# Fitting a helical minibinder to undecaprenyl-diphosphate synthase

A surface that mixes hydrocarbon with charge poses a double problem: a binder must cover the nonpolar side chains while leaving the charged ones either water or a partner. This site on ditrans,polycis-undecaprenyl-diphosphate synthase from Pseudomonadota is such a surface, built mostly from helices.

Target sequence: MSGNSSLDDKLPQHIAIIMDGNGRWAENRGLARIEGHKAGVESVKEMIRCCLGKKIPCLSLFAFSSENWSRPVEEVNFLMGLFLDALRKEIAELNQHGVRMRFTGDRSQLSPVLQQQMSEAEALTEANQQLILNVVVNYGGKWDIVTAAKKMTKAVINGQLNLDDINEKTFSQFLDTSGLSEPDLFIRTSGELRISNFFLCQLAYTELYFTEVHWPDFNEYELDLALDSFSQRNRRFGQIASK

Starting binder, 94 residues in three helices: MGYLDRLLMILWFLMDVMESGDPEETKKAMHRLRKETEEALEEAGEEYEEALEELEENPGDEDAQEAVKEALEDLVTYAELLVQAKDVAEKYYA

Predicted structure:
Amino acid sequence: MSGNSSLDDKLPQHIAIIMDGNGRWAENRGLARIEGHKAGVESVKEMIRCCLGKKIPCLSLFAFSSENWSRPVEEVNFLMGLFLDALRKEIAELNQHGVRMRFTGDRSQLSPVLQQQMSEAEALTEANQQLILNVVVNYGGKWDIVTAAKKMTKAVINGQLNLDDINEKTFSQFLDTSGLSEPDLFIRTSGELRISNFFLCQLAYTELYFTEVHWPDFNEYELDLALDSFSQRNRRFGQIASK
Amino acid sequence: MGYLDRLLMILWFLMDVMESGDPEETKKAMHRLRKETEEALEEAGEEYEEALEELEENPGDEDAQEAVKEALEDLVTYAELLVQAKDVAEKYYA
Repeated sequence: MSGNSSLDDKLPQHIAIIMDGNGRWAENRGLARIEGHKAGVESVKEMIRCCLGKKIPCLSLFAFSSENWSRPVEEVNFLMGLFLDALRKEIAELNQHGVRMRFTGDRSQLSPVLQQQMSEAEALTEANQQLILNVVVNYGGKWDIVTAAKKMTKAVINGQLNLDDINEKTFSQFLDTSGLSEPDLFIRTSGELRISNFFLCQLAYTELYFTEVHWPDFNEYELDLALDSFSQRNRRFGQIASK
Repeated sequence: MGYLDRLLMILWFLMDVMESGDPEETKKAMHRLRKETEEALEEAGEEYEEALEELEENPGDEDAQEAVKEALEDLVTYAELLVQAKDVAEKYYA
């Protein structure tokens, strides 16, 4: 068992989270379901503060899955436009705290204006070094793999890459998460023990942490439990465990 | 909680309800988005009037000048959002 300074050496470098259970949280309390999303927003803000305070350098939040894109493109653009407008003040505040914003997911179907707004938020915060906040929107793990395969194929056709140079490392550079470290801790709240088409290749060696706690109840204490579990798993691999 | 925070909350709720496939809850959530936008526009109007009064009492105050500018920007933003919210609600959730 190590002291607090040793815990800094054993903290994950990239936490990825599926934030589940807002509706169930409210229903269990006899509240309107939207109250769970109100509380869930506060939990998001707390997790960002915790990562900054603990000096965890990267946080990915699974905000909107690609399954929501079956709707008319006009409706999708409207909803994403509202989402970016809703983030406007948060981006400014996060920038002041040294947070680097990144969006991961398929933005190609969004209007050119919305794509530019996303790029501008990324550019505004590009030099920040306290935390990379990776907002994962319109993302599917299968989409990421297929898109990476298309990009890699074009690179081979264009003479920019030889077939013999294709391997796990070069392939990962075509994934939509290129430039980020792979997650070393994955958290999913609300008792579902599955990945739900989130990061697929990127989670291959990730420590998986599933909790029954719903997202609105996932606070710093619950994060500390996940971090303790992460540290214990690393210690067991470095030592022969008796259990 | 300001309007933009409330909008994020409502959008997250709406996306979850849409994923579950419950058309009545989706319709309710879309109309709540419209209602919240209407309320925010009314609040922005009140803030704009208050900012104008403060500027009138302190015409050279840079903070008062900035407050008027911000309130006007909010008014324009929320009016545009309200038009969009009504359009989507009418087209898809009448």

All structures and effects on binding described here are computed, and none has been tested experimentally. Each variant is made from, and compared with, the best design so far.

## Leu4 to Val, Leu7 to Tyr and Lys91 to Ile

On the binder's first helix, Leu4 rests against target Ala86 and Lys89, and Leu7 against Ala86. Binder Lys91 forms a salt bridge with target Glu74. The three mutations render the binder far less potent in prediction. No reliable bound structure emerges, so altered packing and the removed charge both remain possible causes.

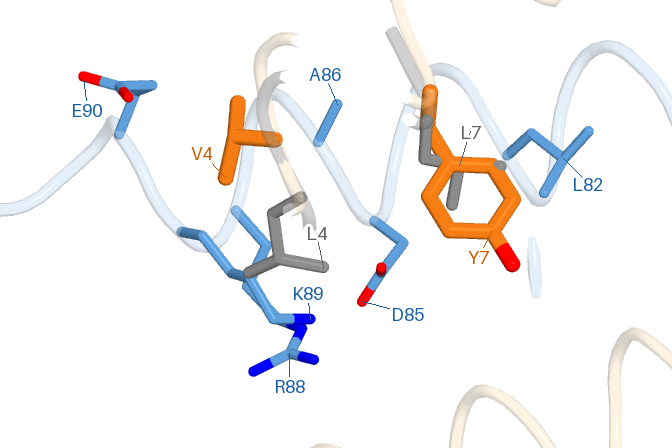
Leu4 to Val and Leu7 to Tyr near target Ala86 and Lys89, with old side chains gray, new ones orange and target residues blue. In every panel, a dashed line is a polar contact in that particular model; only those that persist from model to model count as bonds in the text.

## Leu33 to Tyr and Asp87 to Asn

Binder Leu33 touches target Phe78 and Leu82, while binder Asp87 lies near the like charge of target Glu74. When both mutations enter the starting design, predicted binding declines sharply. The binder cannot be placed with confidence. Tyrosine may be too bulky here, outweighing any relief of repulsion.

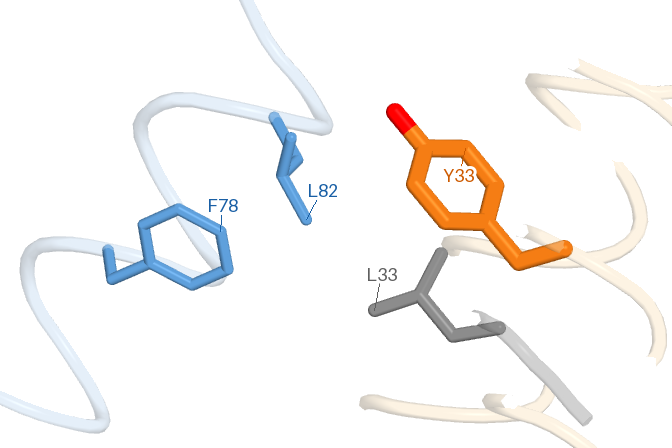
Leu33 to Tyr beside target Phe78 and Leu82.

## Leu4 to His and Met30 to Leu

Binder Leu4 contacts target Ala86 and Lys89, and Met30, on the binder's second helix, contacts target Phe78. With these mutations, modeled engagement is reduced relative to the start. The geometry is too uncertain to show which is responsible.

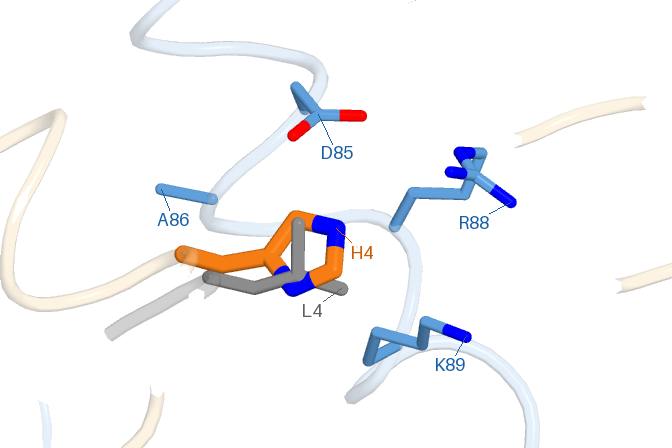
Leu4 to His near target Asp85, Ala86 and Lys89.

## Leu4 to Phe and Leu81 to His

Binder Leu4, beside target Ala86, now changes along with third-helix Leu81, which lies against target Leu82. The pair makes the binder far more potent in prediction and is carried forward.

Phe4 keeps the leucine's contacts and reaches target Asp85. His81 stays on target Leu82 and hydrogen bonds to Asp85, although binder Asp74 loses its salt bridge to target Arg88. The broader aromatic surface, the hydrogen bond or both could account for the gain.

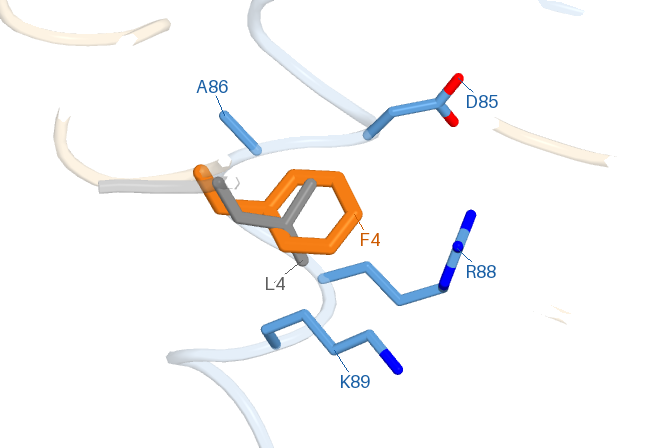
Leu4 to Phe near target Asp85, Ala86 and Lys89.

## Leu7 to Ile and Tyr78 to Lys

Binder Leu7 touches target Ala86, whereas third-helix Tyr78 has no persistent partner. When these mutations join the best design so far, computed binding improves, and both are kept.

Ile7 adds contact with target Leu82, and Lys78 forms a salt bridge with target Asp85 despite the nearby positive charges of Arg88 and Lys89. Binder Phe4 trades target Asp85 for Phe83 and Leu87. Charge pairing and better nonpolar packing may both contribute.

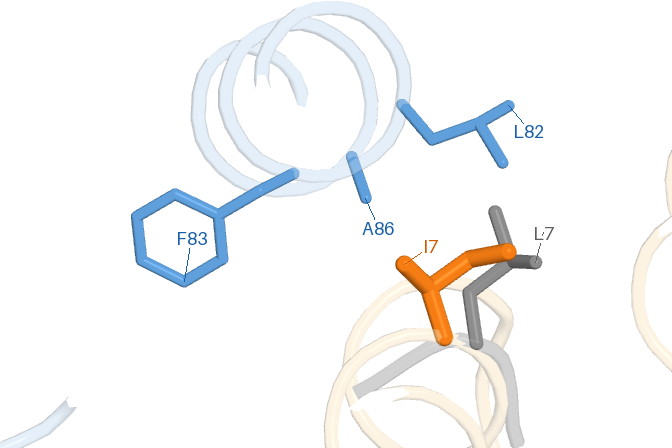
Leu7 to Ile beside target Leu82, Phe83 and Ala86.

## Trp12 to Phe, Met15 to Ala and Ala85 to Gly

Binder Trp12 sits among target Met19, His37, Gly40, Val41, Val44 and Phe64, and hydrogen bonds to the backbone of Ala63. Binder Met15 meets target Phe64 and Asn68, and binder Ala85 meets target Phe78. Predicted engagement after the mutations is comparable to that of the best design so far, which is retained.

Phe12 occupies much of the same pocket without the hydrogen bond, Ala15 keeps the methionine's partners, and Gly85 only grazes target Phe78. In this combination, the hydrogen bond appears dispensable.

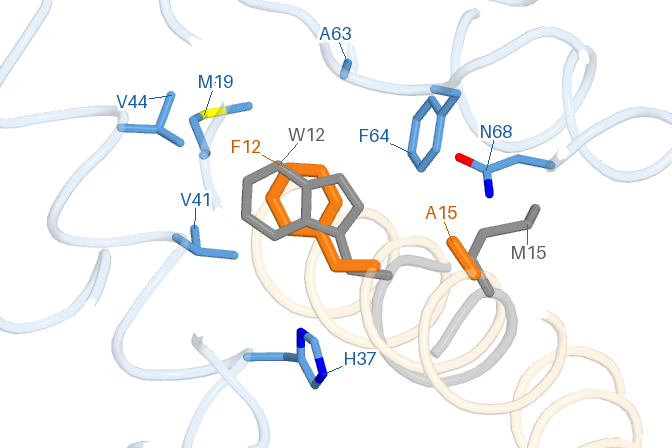
Trp12 to Phe and Met15 to Ala among target His37, Val41, Ala63, Phe64 and Asn68.

## Leu8 to Met, Met15 to Ala and Met18 to Phe

Along the binder's first helix, Leu8 touches target Val41, Met15 touches target Phe64 and Asn68, and Met18 touches target Arg71. The mutations leave the binder neither more nor less potent in prediction and are set aside. Met8 moves to target Phe64 and Phe83, and Phe18 adds target Trp69 and Leu79. Binder Leu14 meanwhile loses target Leu79, suggesting that packing is merely redistributed.

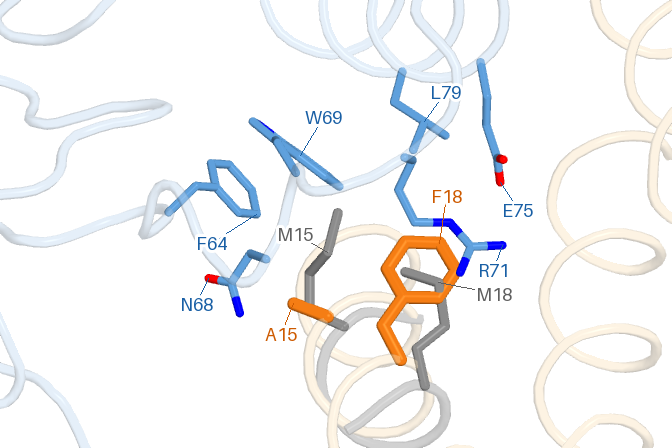
Met18 to Phe and Met15 to Ala near target Phe64, Trp69, Arg71 and Leu79.

## Leu8 to Met, Trp12 to Phe and Lys78 to Tyr

Binder Leu8 and Trp12 share target Val41, and binder Lys78 pairs with target Asp85. When all three are replaced, modeled binding falls steeply. Met8 adds target Phe83, but Phe12 retains only target His37 and Val41, and Tyr78 cannot form the salt bridge. Since the first two mutations are tolerated in other combinations, the lost lysine is a plausible cause, though it is not isolated.

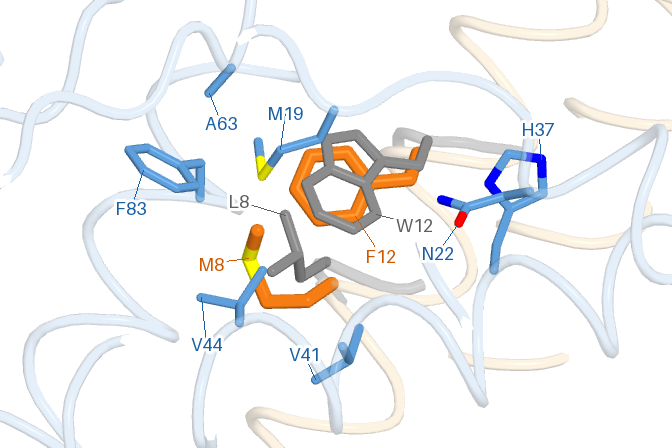
Trp12 to Phe and Leu8 to Met near target His37, Val41 and Phe83.

## Trp12 to Phe, Phe13 to Ser and Ala85 to Gly

Next to the pocket-filling Trp12, binder Phe13 covers target Arg33, Ile34 and His37, while binder Ala85 touches target Phe78. Computed engagement is greatly reduced in this variant. Phe12 still fills the pocket, but Ser13 makes no lasting contact. The other two mutations appear together in a neutral variant, so losing the ring at position 13 is the likeliest explanation.

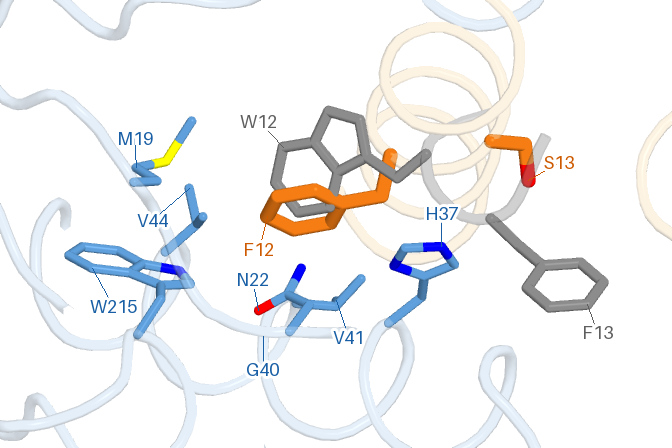
Trp12 to Phe and Phe13 to Ser with target Met19, His37, Val41 and Trp215.

## His81 to Leu and Ala85 to Gly

Binder His81 now lies against target Leu82 and Asp85 without its earlier hydrogen bond, and binder Ala85 against target Phe78. The mutations leave predicted potency about the same and are not adopted. Leu81 keeps both partners and adds target Gly81, while binder Met30 reaches target Phe78 as Gly85 recedes. Histidine thus seems unnecessary at position 81.

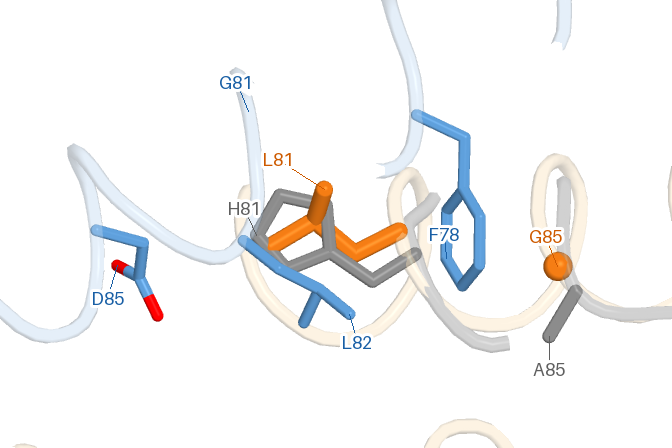
His81 to Leu and Ala85 to Gly facing target Phe78, Gly81, Leu82 and Asp85.

## Leu8 to Lys, Lys91 to Thr and Tyr93 to Gln

Binder Leu8 contacts target Val41. Near the binder's C terminus, Lys91 pairs with target Glu74, and Tyr93 hydrogen bonds to target Arg71 and Glu75. When these mutations are introduced, expected binding drops greatly, and no dependable arrangement of the complex is found. Burying a charge at position 8 could be costly, as could disturbing the terminal polar contacts.

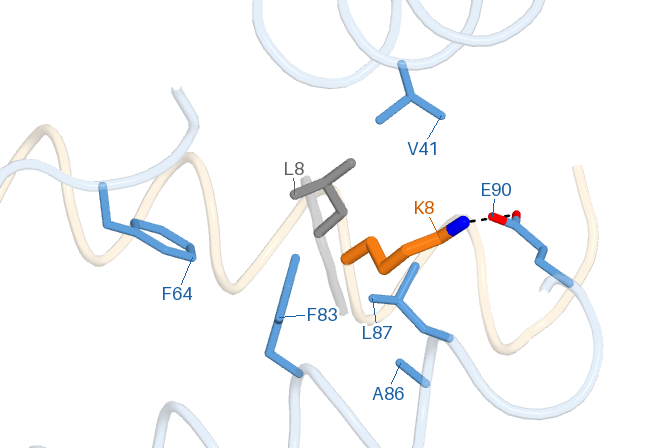
Leu8 to Lys among target Val41, Phe64, Phe83 and Leu87.

## Met1 to Trp, Asp74 to Trp and His81 to Tyr

Binder Met1 touches target Lys38, binder Asp74 forms salt bridges with target Arg88 and Lys89, and binder His81 meets target Leu82 and Asp85. Modeled engagement with the three replacements is far below that of the best design so far. Trp1 keeps its partner, Trp74 substitutes packing for charge pairing, and Tyr81 loses target Leu82. The larger rings apparently fail to compensate for what they displace.

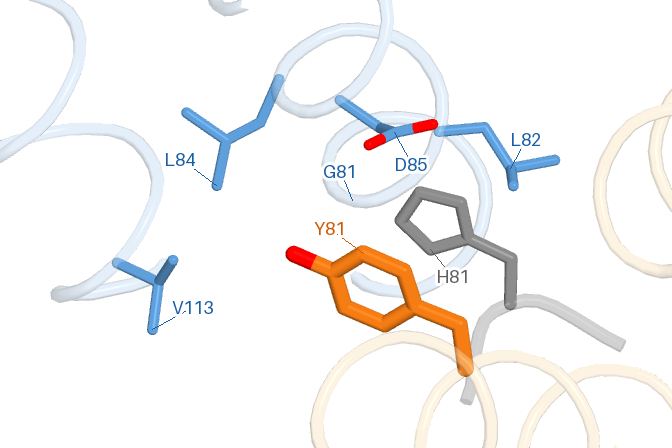
His81 to Tyr near target Gly81, Leu82 and Asp85.

## Ile7 to Leu and Trp12 to Phe

Binder Ile7 rests on target Leu82 and Ala86, and Trp12 bonds to the backbone of target Ala63. These mutations render the binder much less potent in prediction. It shifts on the target, with Leu7 leaving target Leu82 for Phe83 and Leu87, and Phe12 losing target Ala63 and Phe64. Because Phe12 is tolerated in one earlier variant, its cost may depend on how the other residues seat the helix.

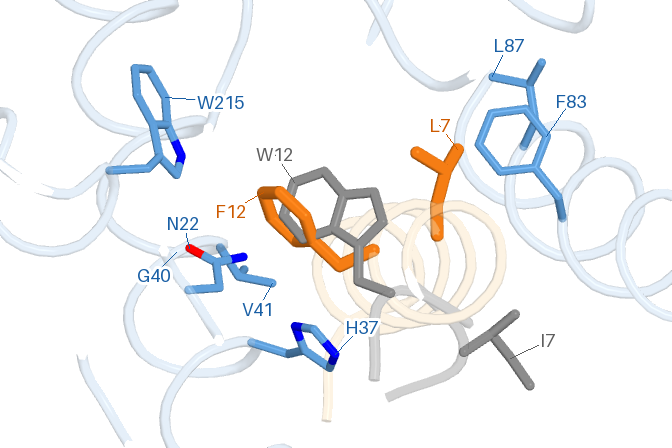
Trp12 to Phe and Ile7 to Leu with target His37, Val41, Phe83 and Leu87.

## Arg34 to Val, His81 to Leu and Ala85 to Gly

Arg34, on the binder's second helix, has no stable target contact, while binder His81 and Ala85 cover target Leu82, Asp85 and Phe78. When the three mutations are introduced, predicted binding improves, and all are carried forward.

The latter two are neutral as a pair, so Arg34 to Val makes the difference in this background. Val34 only brushes target Phe78, and its contacts do not explain the gain.

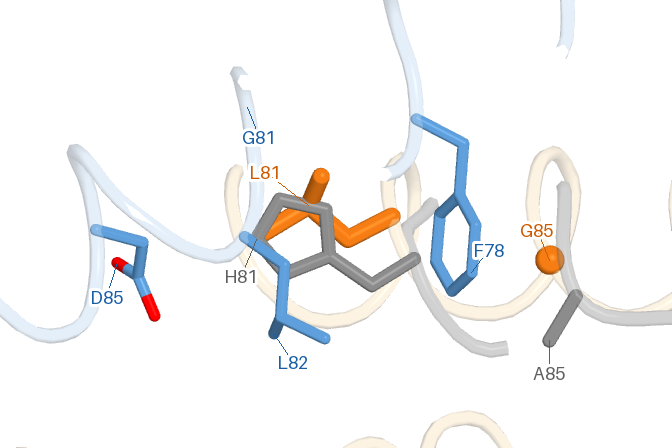
His81 to Leu and Ala85 to Gly beside target Phe78, Leu82 and Asp85.

## Glu47 to Asp and Lys78 to Arg

Binder Glu47 forms a salt bridge with target Lys89, as binder Lys78 does with target Asp85. Computed engagement is comparable after these mutations, and neither is kept. Arg78 preserves its bridge, while the shorter Asp47 loses contact. Either cation seems to serve at position 78, and the bridge from position 47 may contribute little.

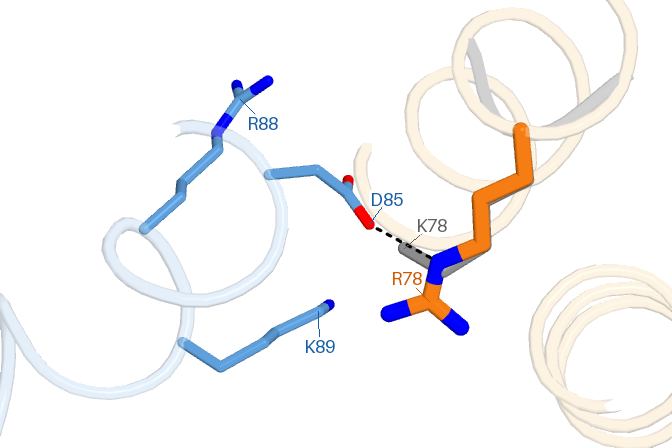
Lys78 to Arg near target Asp85, Arg88 and Lys89.

## Leu4 to Phe, Leu7 to Ile, Arg34 to Val, Tyr78 to Lys and Ala85 to Gly together

The best design overall carries these five mutations, with position 81 back at leucine. It is predicted to bind far better than the start, through a confidently modeled interface.

Final sequence: MGYFDRILMILWFLMDVMESGDPEETKKAMHRLVKETEEALEEAGEEYEEALEELEENPGDEDAQEAVKEALEDLVTKAELLVQGKDVAEKYYA

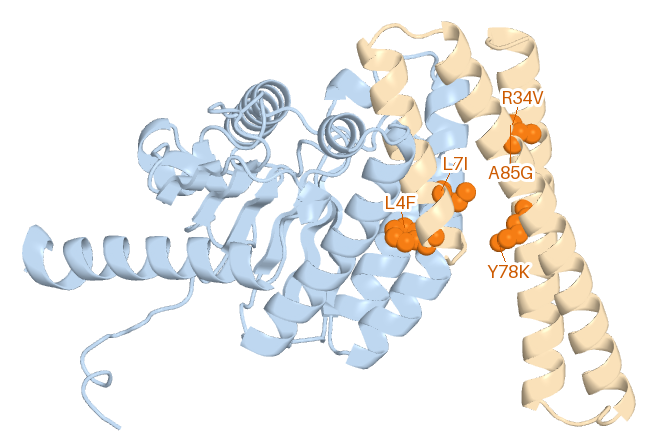
The final complex, with the target pale blue, the binder pale orange and side chains that differ from the start as orange spheres.

## What the target asks of a binder

The predictions favor a hydrophobic face on the binder's first helix. Phe4 and Ile7 cover the target helix around Ala86, a nonpolar residue at position 8 lies near target Val41 and Phe64, and Trp12 and Phe13 pack around target His37. Tryptophan is the safer choice at position 12, since phenylalanine matches it in only one combination.

On the third helix, they favor a positive charge at position 78 opposite target Asp85, with leucine or histidine at position 81. On the second, valine is preferred to arginine at position 34, at least alongside Leu81 and Gly85. Binder Asp74, Lys91 and Tyr93 supply polar contacts that seem worth keeping, although none is varied alone.

The changes to avoid, each judged only in combination, are a charge at binder position 8, a small polar residue at 13, valine or histidine at 4, tyrosine at 7, 33, 78 or 81, and the exchange of salt bridges for bulk.